# Designing a nanobody against a DUF2493 domain-containing protein

The target was a DUF2493 domain-containing protein from Synechococcales.

Target sequence: MIVTSGGRDLAWKPAVVEAAIKEAAGGQAVLQLLHGGARGADSLVDRAARRLGWPVVAVSAEWDRYRQAAGPIRNRKMLEAAVMAAAAVEGDVLVLGFPGGAGTRDCLRYAQLLRRSGKSVRVERLH

Starting nanobody, numbered sequentially along the chain: EVQLVESGGGVVQPGGSLRLSCVASRITINLNFVAWYRQTPGNQRDWLATIAEFGIILYADSVKGRFTVSRDNAKNTVYLQMNSLRPEDTALYYCRDLRYDYWGQGTLVTVSS

All structures and binding effects described here came from computed predictions, not from measurements.

## Round 1: L58T

Versus the starting design, the L58T variant was predicted to bind better. Position 58, in the binder's CDR2, lay against target Leu31 and Gln32 with either side chain, so the contacts did not explain the gain. Threonine is smaller, more polar and branched next to the backbone, any of which might have helped. This variant became the template, the best design so far and the basis for further substitutions.

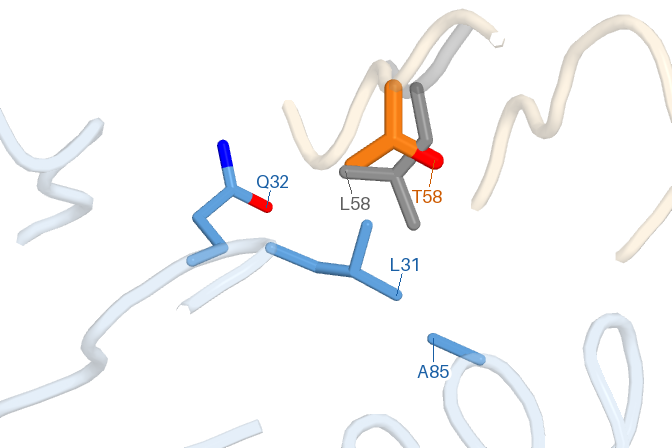
L58T beside target Leu31, Gln32 and Ala85, with the old side chain in gray, the new one in orange and target residues in blue. Dashes in these pictures mark polar contacts in a single prediction; only those that persist from model to model count as bonds in the text.

## Round 2: F33H, T50I and T58I

Due to F33H, T50I and T58I together, the modelled interaction was reinforced. In CDR1, His33 kept phenylalanine's contacts with Ala81 and Met84 on a target helix. In CDR2, Thr50 had only grazed target Ala88, whereas Ile50 rested on both Ala85 and Ala88. Ile58 added target Met1 to Leu31 and Gln32.

Alanines leave a shallow, nonpolar surface that isoleucine can cover, so broader hydrophobic packing was a plausible cause, although this round could not apportion the credit. All three substitutions entered the template.

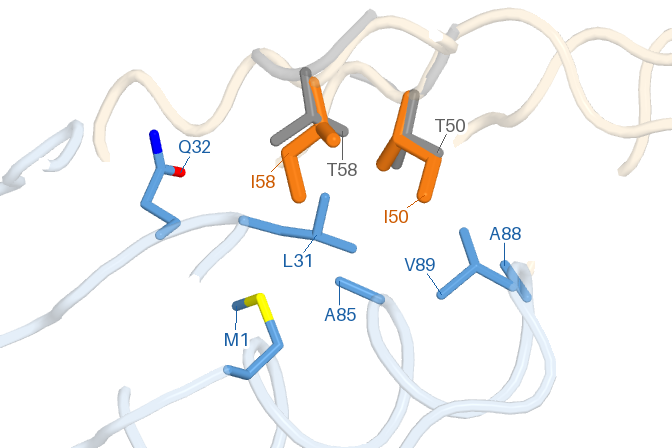
T58I and T50I with target Met1, Leu31, Gln32, Ala85, Ala88 and Val89.

## Round 3: I58K

In silico, the I58K variant's affinity was on par with the template's. Lys58 gave up target Met1 but still lay along Leu31 and Gln32, and it hydrogen-bonded to Gln32 and the Leu31 backbone. Elsewhere, binder Arg99 gained a salt bridge to target Glu80, while binder Ile56 left target Leu34. The new polar bonds apparently just offset the lost packing. Ile58 was retained.

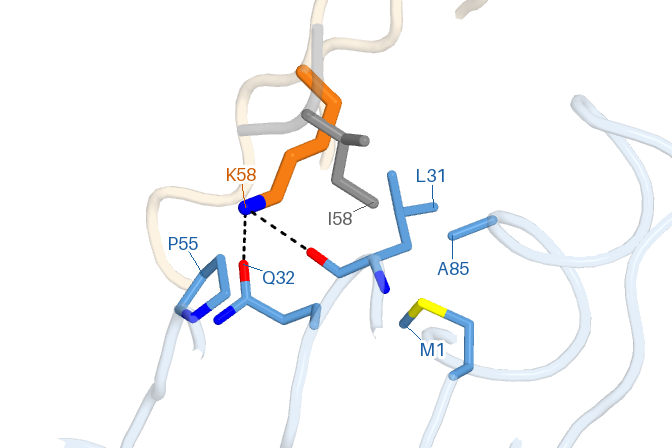
I58K with target Met1, Leu31 and Gln32.

## Round 4: R96N

The R96N substitution reduced predicted affinity for the target. Arg96, in the binder's CDR3, had only brushed target Ala88, and the shorter, neutral asparagine made no lasting contact. Binder Ile58 also lost target Gln32. So light a contact hardly accounted for the decline, and arginine may have helped through its charge or by supporting neighboring side chains. It stayed in the template.

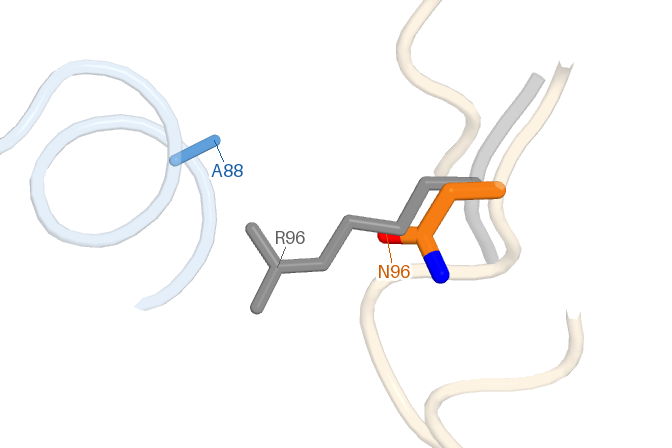
R96N near target Ala88.

## Round 5: H33L

With H33L, predicted binding suffered badly. His33 had spanned target Ala81 and Met84, but leucine reached only Met84. Other contacts went too: the hydrogen bond from binder framework residue Tyr37 to the target's Ala88 backbone, and the packing of binder Ile58 on Gln32 and binder Leu98 on Met84. A flat ring may have seated the binder on this helix better than a branched side chain could. His33 was kept.

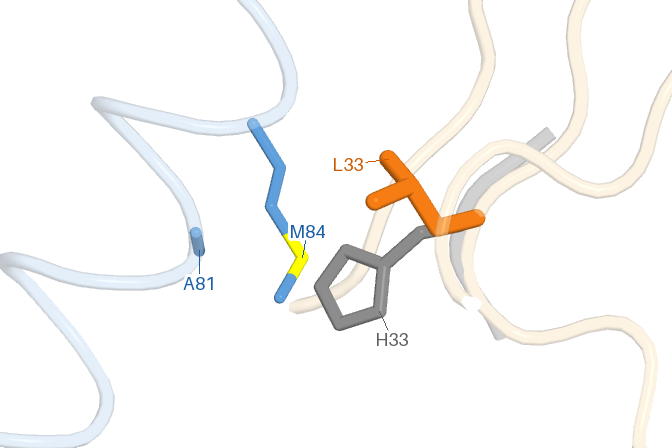
H33L with target Ala81 and Met84.

## Round 6: A35R, F54L and I58T

Versus the template, the variant carrying A35R, F54L and I58T was predicted to bind far worse. It could not be placed reliably on the target, so its contacts were unknown. In the template, CDR1 residue Ala35 sat at the fringe of target Ala88, CDR2 residue Phe54 covered Val59, Lys77 and Ala81, and Ile58 reached Met1. Crowding by arginine or loss of the aromatic ring could have been responsible, but neither was tested alone. None of the three was adopted.

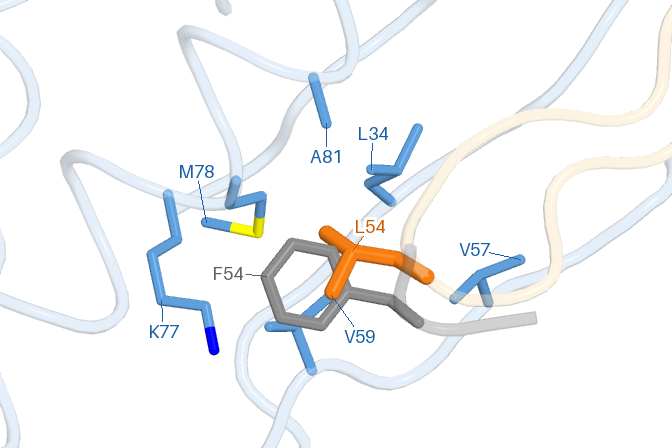
F54L among target Leu34, Val57, Val59, Lys77, Met78 and Ala81.

## Round 7: H33F

Due to H33F, the computed interaction was undermined. Phenylalanine touched target Ala81 and Met84 just as histidine had, but binder Leu98 lost its hold on Met84. The decline was smaller than with leucine, suggesting that a ring suited the site and that histidine's smaller, polar ring suited it best. This reversal also implied that F33H had contributed in round 2. The template was unchanged.

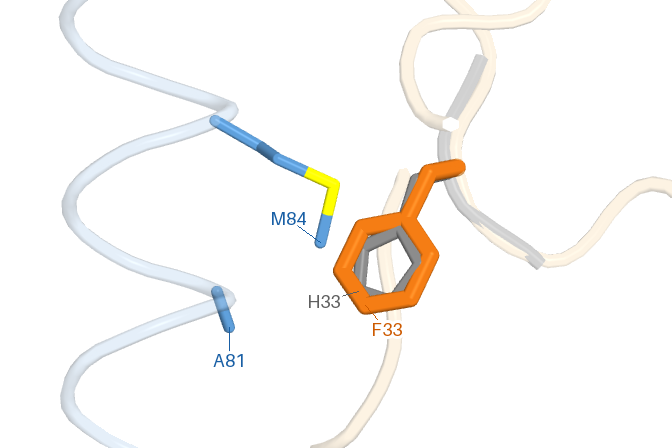
H33F against target Ala81 and Met84.

## Round 8: I56L

In silico, the I56L variant's affinity roughly matched the template's. Ile56, in CDR2, had rested on Leu34 and Val57 in the target's strands, whereas leucine turned to Met1 and Gln32. Binder Ile58 lost Gln32, and binder Arg99 formed a salt bridge with target Glu80. The position seemed able to trade one set of contacts for another. As in round 3, the salt bridge came with no net gain, and Ile56 remained.

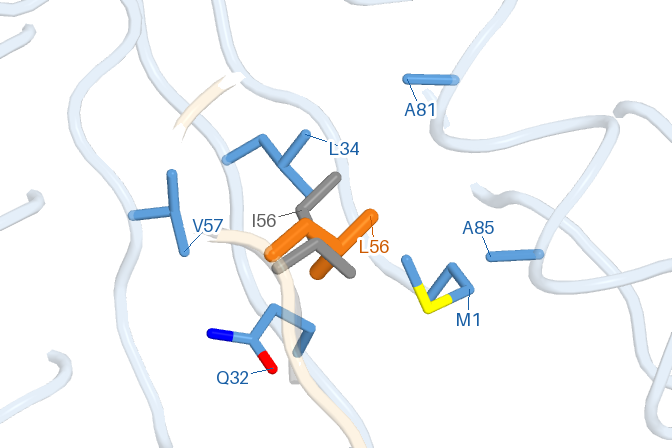
I56L with target Met1, Gln32, Leu34 and Val57.

## Round 9: H33F and I58L

The H33F and I58L substitutions together sharply reduced predicted affinity. Phe33 still met target Ala81 and Met84, but Leu58 touched only Leu31 and Gln32, missing Met1. Binder Ile50 lost target Ala88, while binder Ile56 picked up Ala81. Because H33F alone had cost less, Leu58 appeared to add its own penalty, in agreement with round 1. Shape evidently mattered here, since leucine and isoleucine are similarly hydrophobic. Both substitutions were discarded.

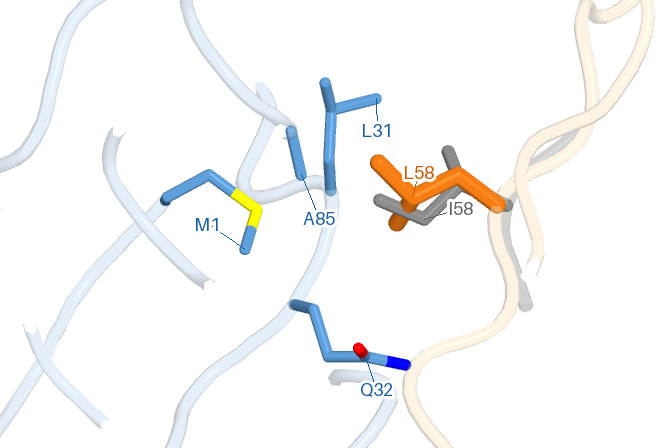
I58L with target Met1, Leu31, Gln32 and Ala85.

## Round 10: H33M, I50F and R96M

With H33M, I50F and R96M, modelled binding suffered severely. No trustworthy arrangement of the complex emerged. The variant had removed the ring over target Ala81 and Met84, put a bulkier group where Ile50 met Ala85 and Ala88, and taken the charge from position 96. Other replacements at 33 and 96 had already been costly, so the effect of Phe50 could not be judged. The template stood.

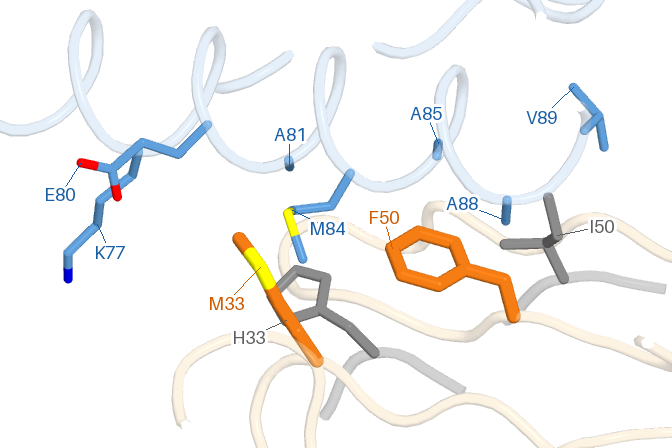
H33M and I50F with target Ala81, Met84, Ala85, Ala88 and Val89.

## Round 11: N32K, H33Y and I58L

Versus the template, the N32K, H33Y and I58L variant was expected to bind worse. CDR1 position 32 made no persistent target contact as asparagine or lysine. Tyr33 preserved the contacts with target Ala81 and Met84, and Leu58 again fell short of Met1. The loss was milder than in round 9, but the contacts did not reveal whether Lys32 or Tyr33 had softened it. Nothing was carried forward.

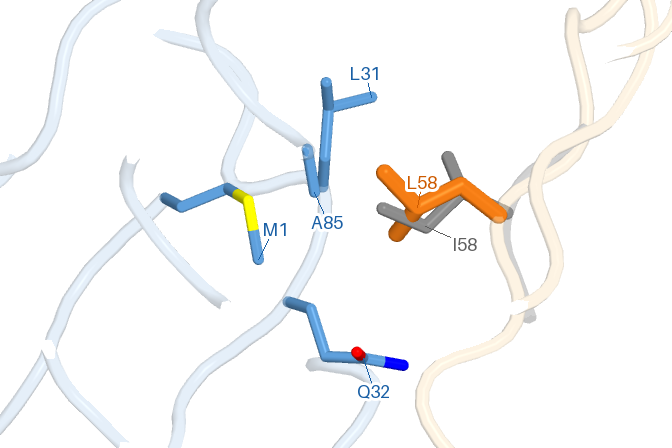
I58L beside target Met1, Leu31 and Gln32.

## Round 12: H33I

Due to H33I, the predicted interaction was greatly undermined. Like leucine, isoleucine held target Met84 but not Ala81. Binder Phe54 also lost Ala81, and binder Ile50 lost Ala88. Both branched aliphatic residues had now disturbed contacts beyond their own, strengthening the inference that a flat side chain helped position the binder. His33 stayed.

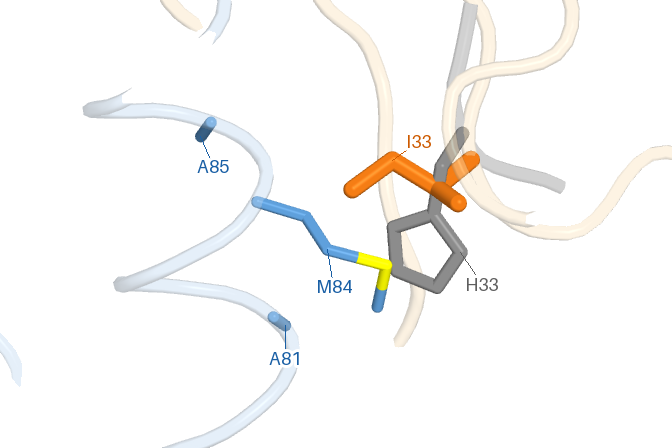
H33I with target Ala81, Met84 and Ala85.

## Round 13: L98Q

In silico, the L98Q variant's affinity declined steeply relative to the template's. Leu98, in CDR3, had sat firmly on target Met84 and Ala88, which glutamine only skimmed. Binder Tyr37 lost its hydrogen bond to the Ala88 backbone and binder Ile58 lost Gln32, although binder Ile56 gained Ala81. A polar amide was probably a poor partner for these nonpolar side chains, which offered no hydrogen bonds to replace those it makes with water. Leu98 was retained.

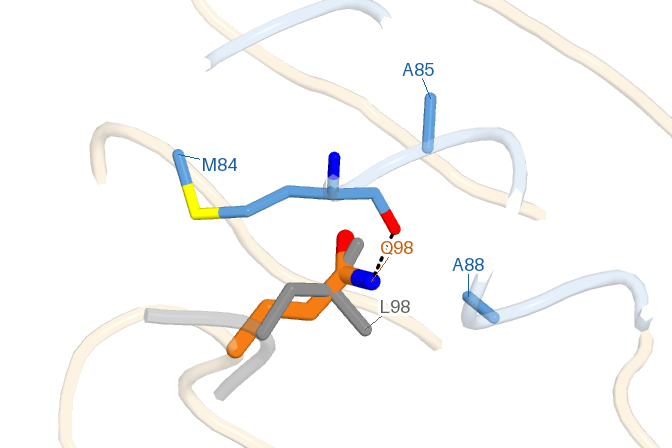
L98Q with target Met84, Ala85 and Ala88.

## Round 14: N32E and A52E

The N32E and A52E substitutions together enhanced predicted affinity. Position 32 still had no stable contact. In CDR2, Ala52 had not engaged the target, but the longer Glu52 reached Ala81, which binder His33 relinquished. The backbone of binder Ile57 gained a hydrogen bond to target Gln32, while binder Arg99 slipped off Met84.

Glutamate's methylene groups can pack on an alanine, and the added negative charge may have complemented the arginine-rich target, though neither glutamate formed a salt bridge with it. Their contributions were not separated, and both joined the template.

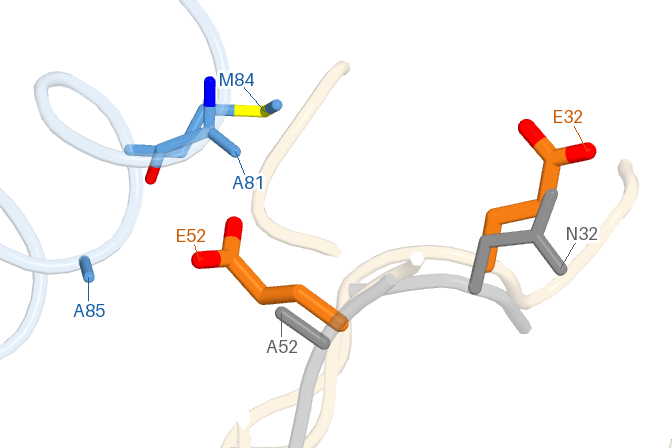
A52E and N32E with target Ala81, Met84 and Ala85.

## Round 15: E52P

With E52P, computed binding suffered heavily. Proline lost glutamate's contact with target Ala81, and the rest of CDR2 rearranged its contacts. Binder Ile56 left Leu34, binder Ile58 left Met1, and the backbone hydrogen bond to target Gln32 passed from binder Ile57 to Ile56. Binder His33 regained Ala81 and Arg99 regained Met84, without rescuing the design. Proline's rigid backbone may have distorted the loop, so the loss need not have reflected glutamate's value alone. Glu52 remained.

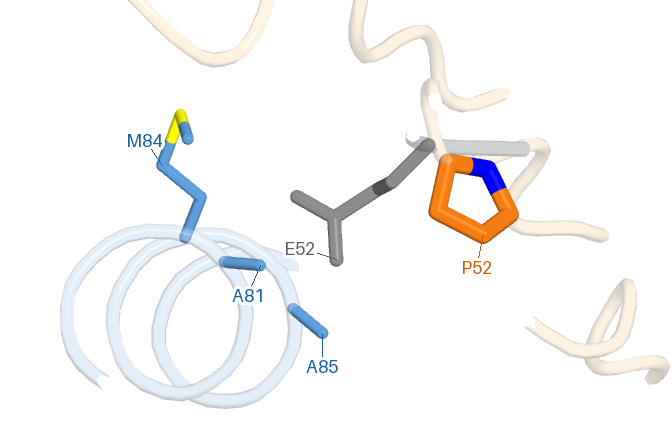
E52P near target Ala81, Met84 and Ala85.

## Round 16: F54Y

Versus the template, the F54Y variant was predicted to bind about equally well. Both rings lay on target Val59 and Lys77, whose long hydrocarbon stem can support an aromatic group. Binder framework residue Trp47 gained target Leu31, and binder Ile56 lost Val57. The hydroxyl made no new hydrogen bond to the target, suggesting that the ring did the work. Phe54 was kept.

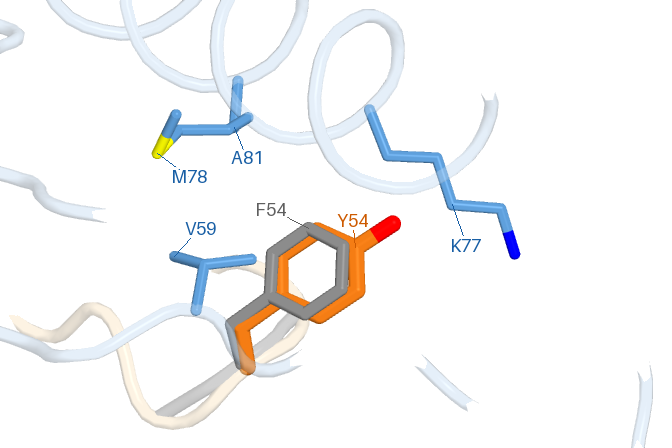
F54Y with target Val59, Lys77, Met78 and Ala81.

## Round 17: I58F, R96N and R99Y

Due to I58F, R96N and R99Y, the modelled interaction was severely undermined, and no binding position could be assigned with confidence. Ile58 had fitted against target Met1, Leu31 and Gln32. Arg96 had lightly touched Ala87 and Ala88, and Arg99 had grazed Glu80 and Met84. R96N had been unfavorable alone, and a bulky ring at 58 or the loss of a second arginine may have compounded it. All three were set aside.

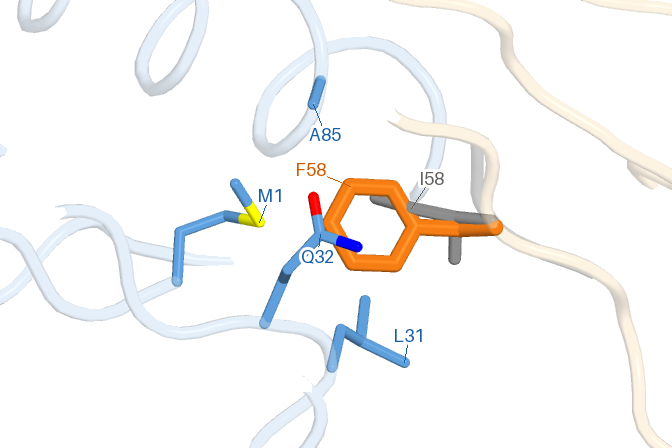
I58F, laid onto the earlier design's pose, with target Met1, Leu31, Gln32 and Ala85.

## Round 18: E52K and F54V

In silico, the E52K and F54V variant's affinity fell far below the template's. This complex was also too uncertain for its contacts to be read. Lysine reversed the charge of the residue resting on target Ala81, one helical turn from the positive Lys77, and valine removed the ring that covered Val59 and Lys77. Repulsion, lost packing or both could have caused the decline. Neither substitution was kept.

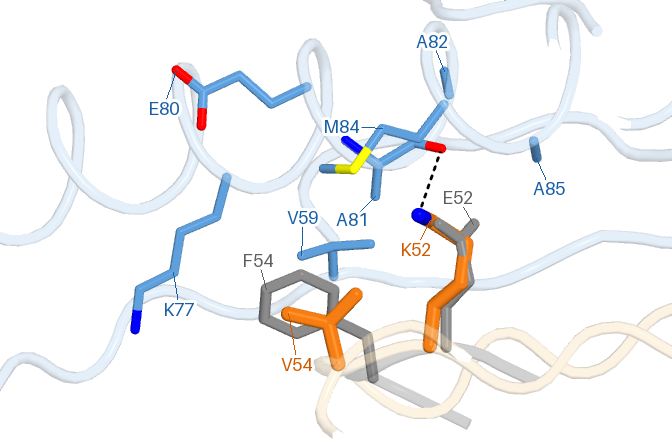
F54V and E52K with target Val59, Lys77, Glu80, Ala81 and Met84.

## The best design

The best design was the template from round 14, which differed from the start by N32E, F33H, T50I, A52E and L58I. It was predicted to bind far better than the starting nanobody, with a confidently modelled interface.

Final sequence: EVQLVESGGGVVQPGGSLRLSCVASRITINLEHVAWYRQTPGNQRDWLAIIEEFGIIIYADSVKGRFTVSRDNAKNTVYLQMNSLRPEDTALYYCRDLRYDYWGQGTLVTVSS

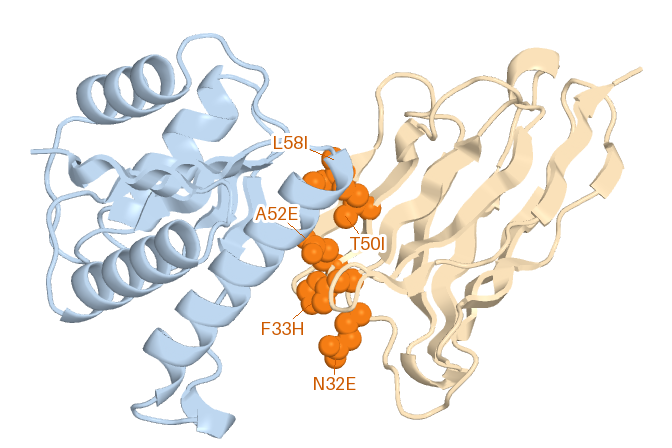
The final complex, with the target in pale blue, the binder in pale orange and the side chains that differ from the start as orange spheres.

## What this target wants from a binder

The predictions favored close, mostly nonpolar packing along the target helix bearing Ala81, Met84, Ala85 and Ala88. The clearest preferences were for histidine at binder position 33 and hydrophobic leucine at 98, both against Met84. Ile50 over Ala85 and Ala88, and Glu52 over Ala81, completed this surface, although they and the non-contacting Glu32 arrived only in combinations. Binder Tyr37, bonded to the Ala88 backbone, and Trp47, on Val89, were never varied.

On the target's adjoining strands, the models favored packing from CDR2. Phenylalanine or tyrosine served at 54, over Val59 and the helical Lys77, and isoleucine or leucine served at 56. Isoleucine at 58 covered Met1, Leu31 and Gln32, with hydrogen-bonding lysine an equal alternative, and the binder's Ile57 backbone bonded to Gln32.

The predictions argued against branched aliphatic residues at 33 and, less strongly, phenylalanine there. They also disfavored proline at 52, leucine at 58, asparagine in place of Arg96 and glutamine at 98. Both variants lacking a ring at 54 fared very poorly, though each carried other substitutions.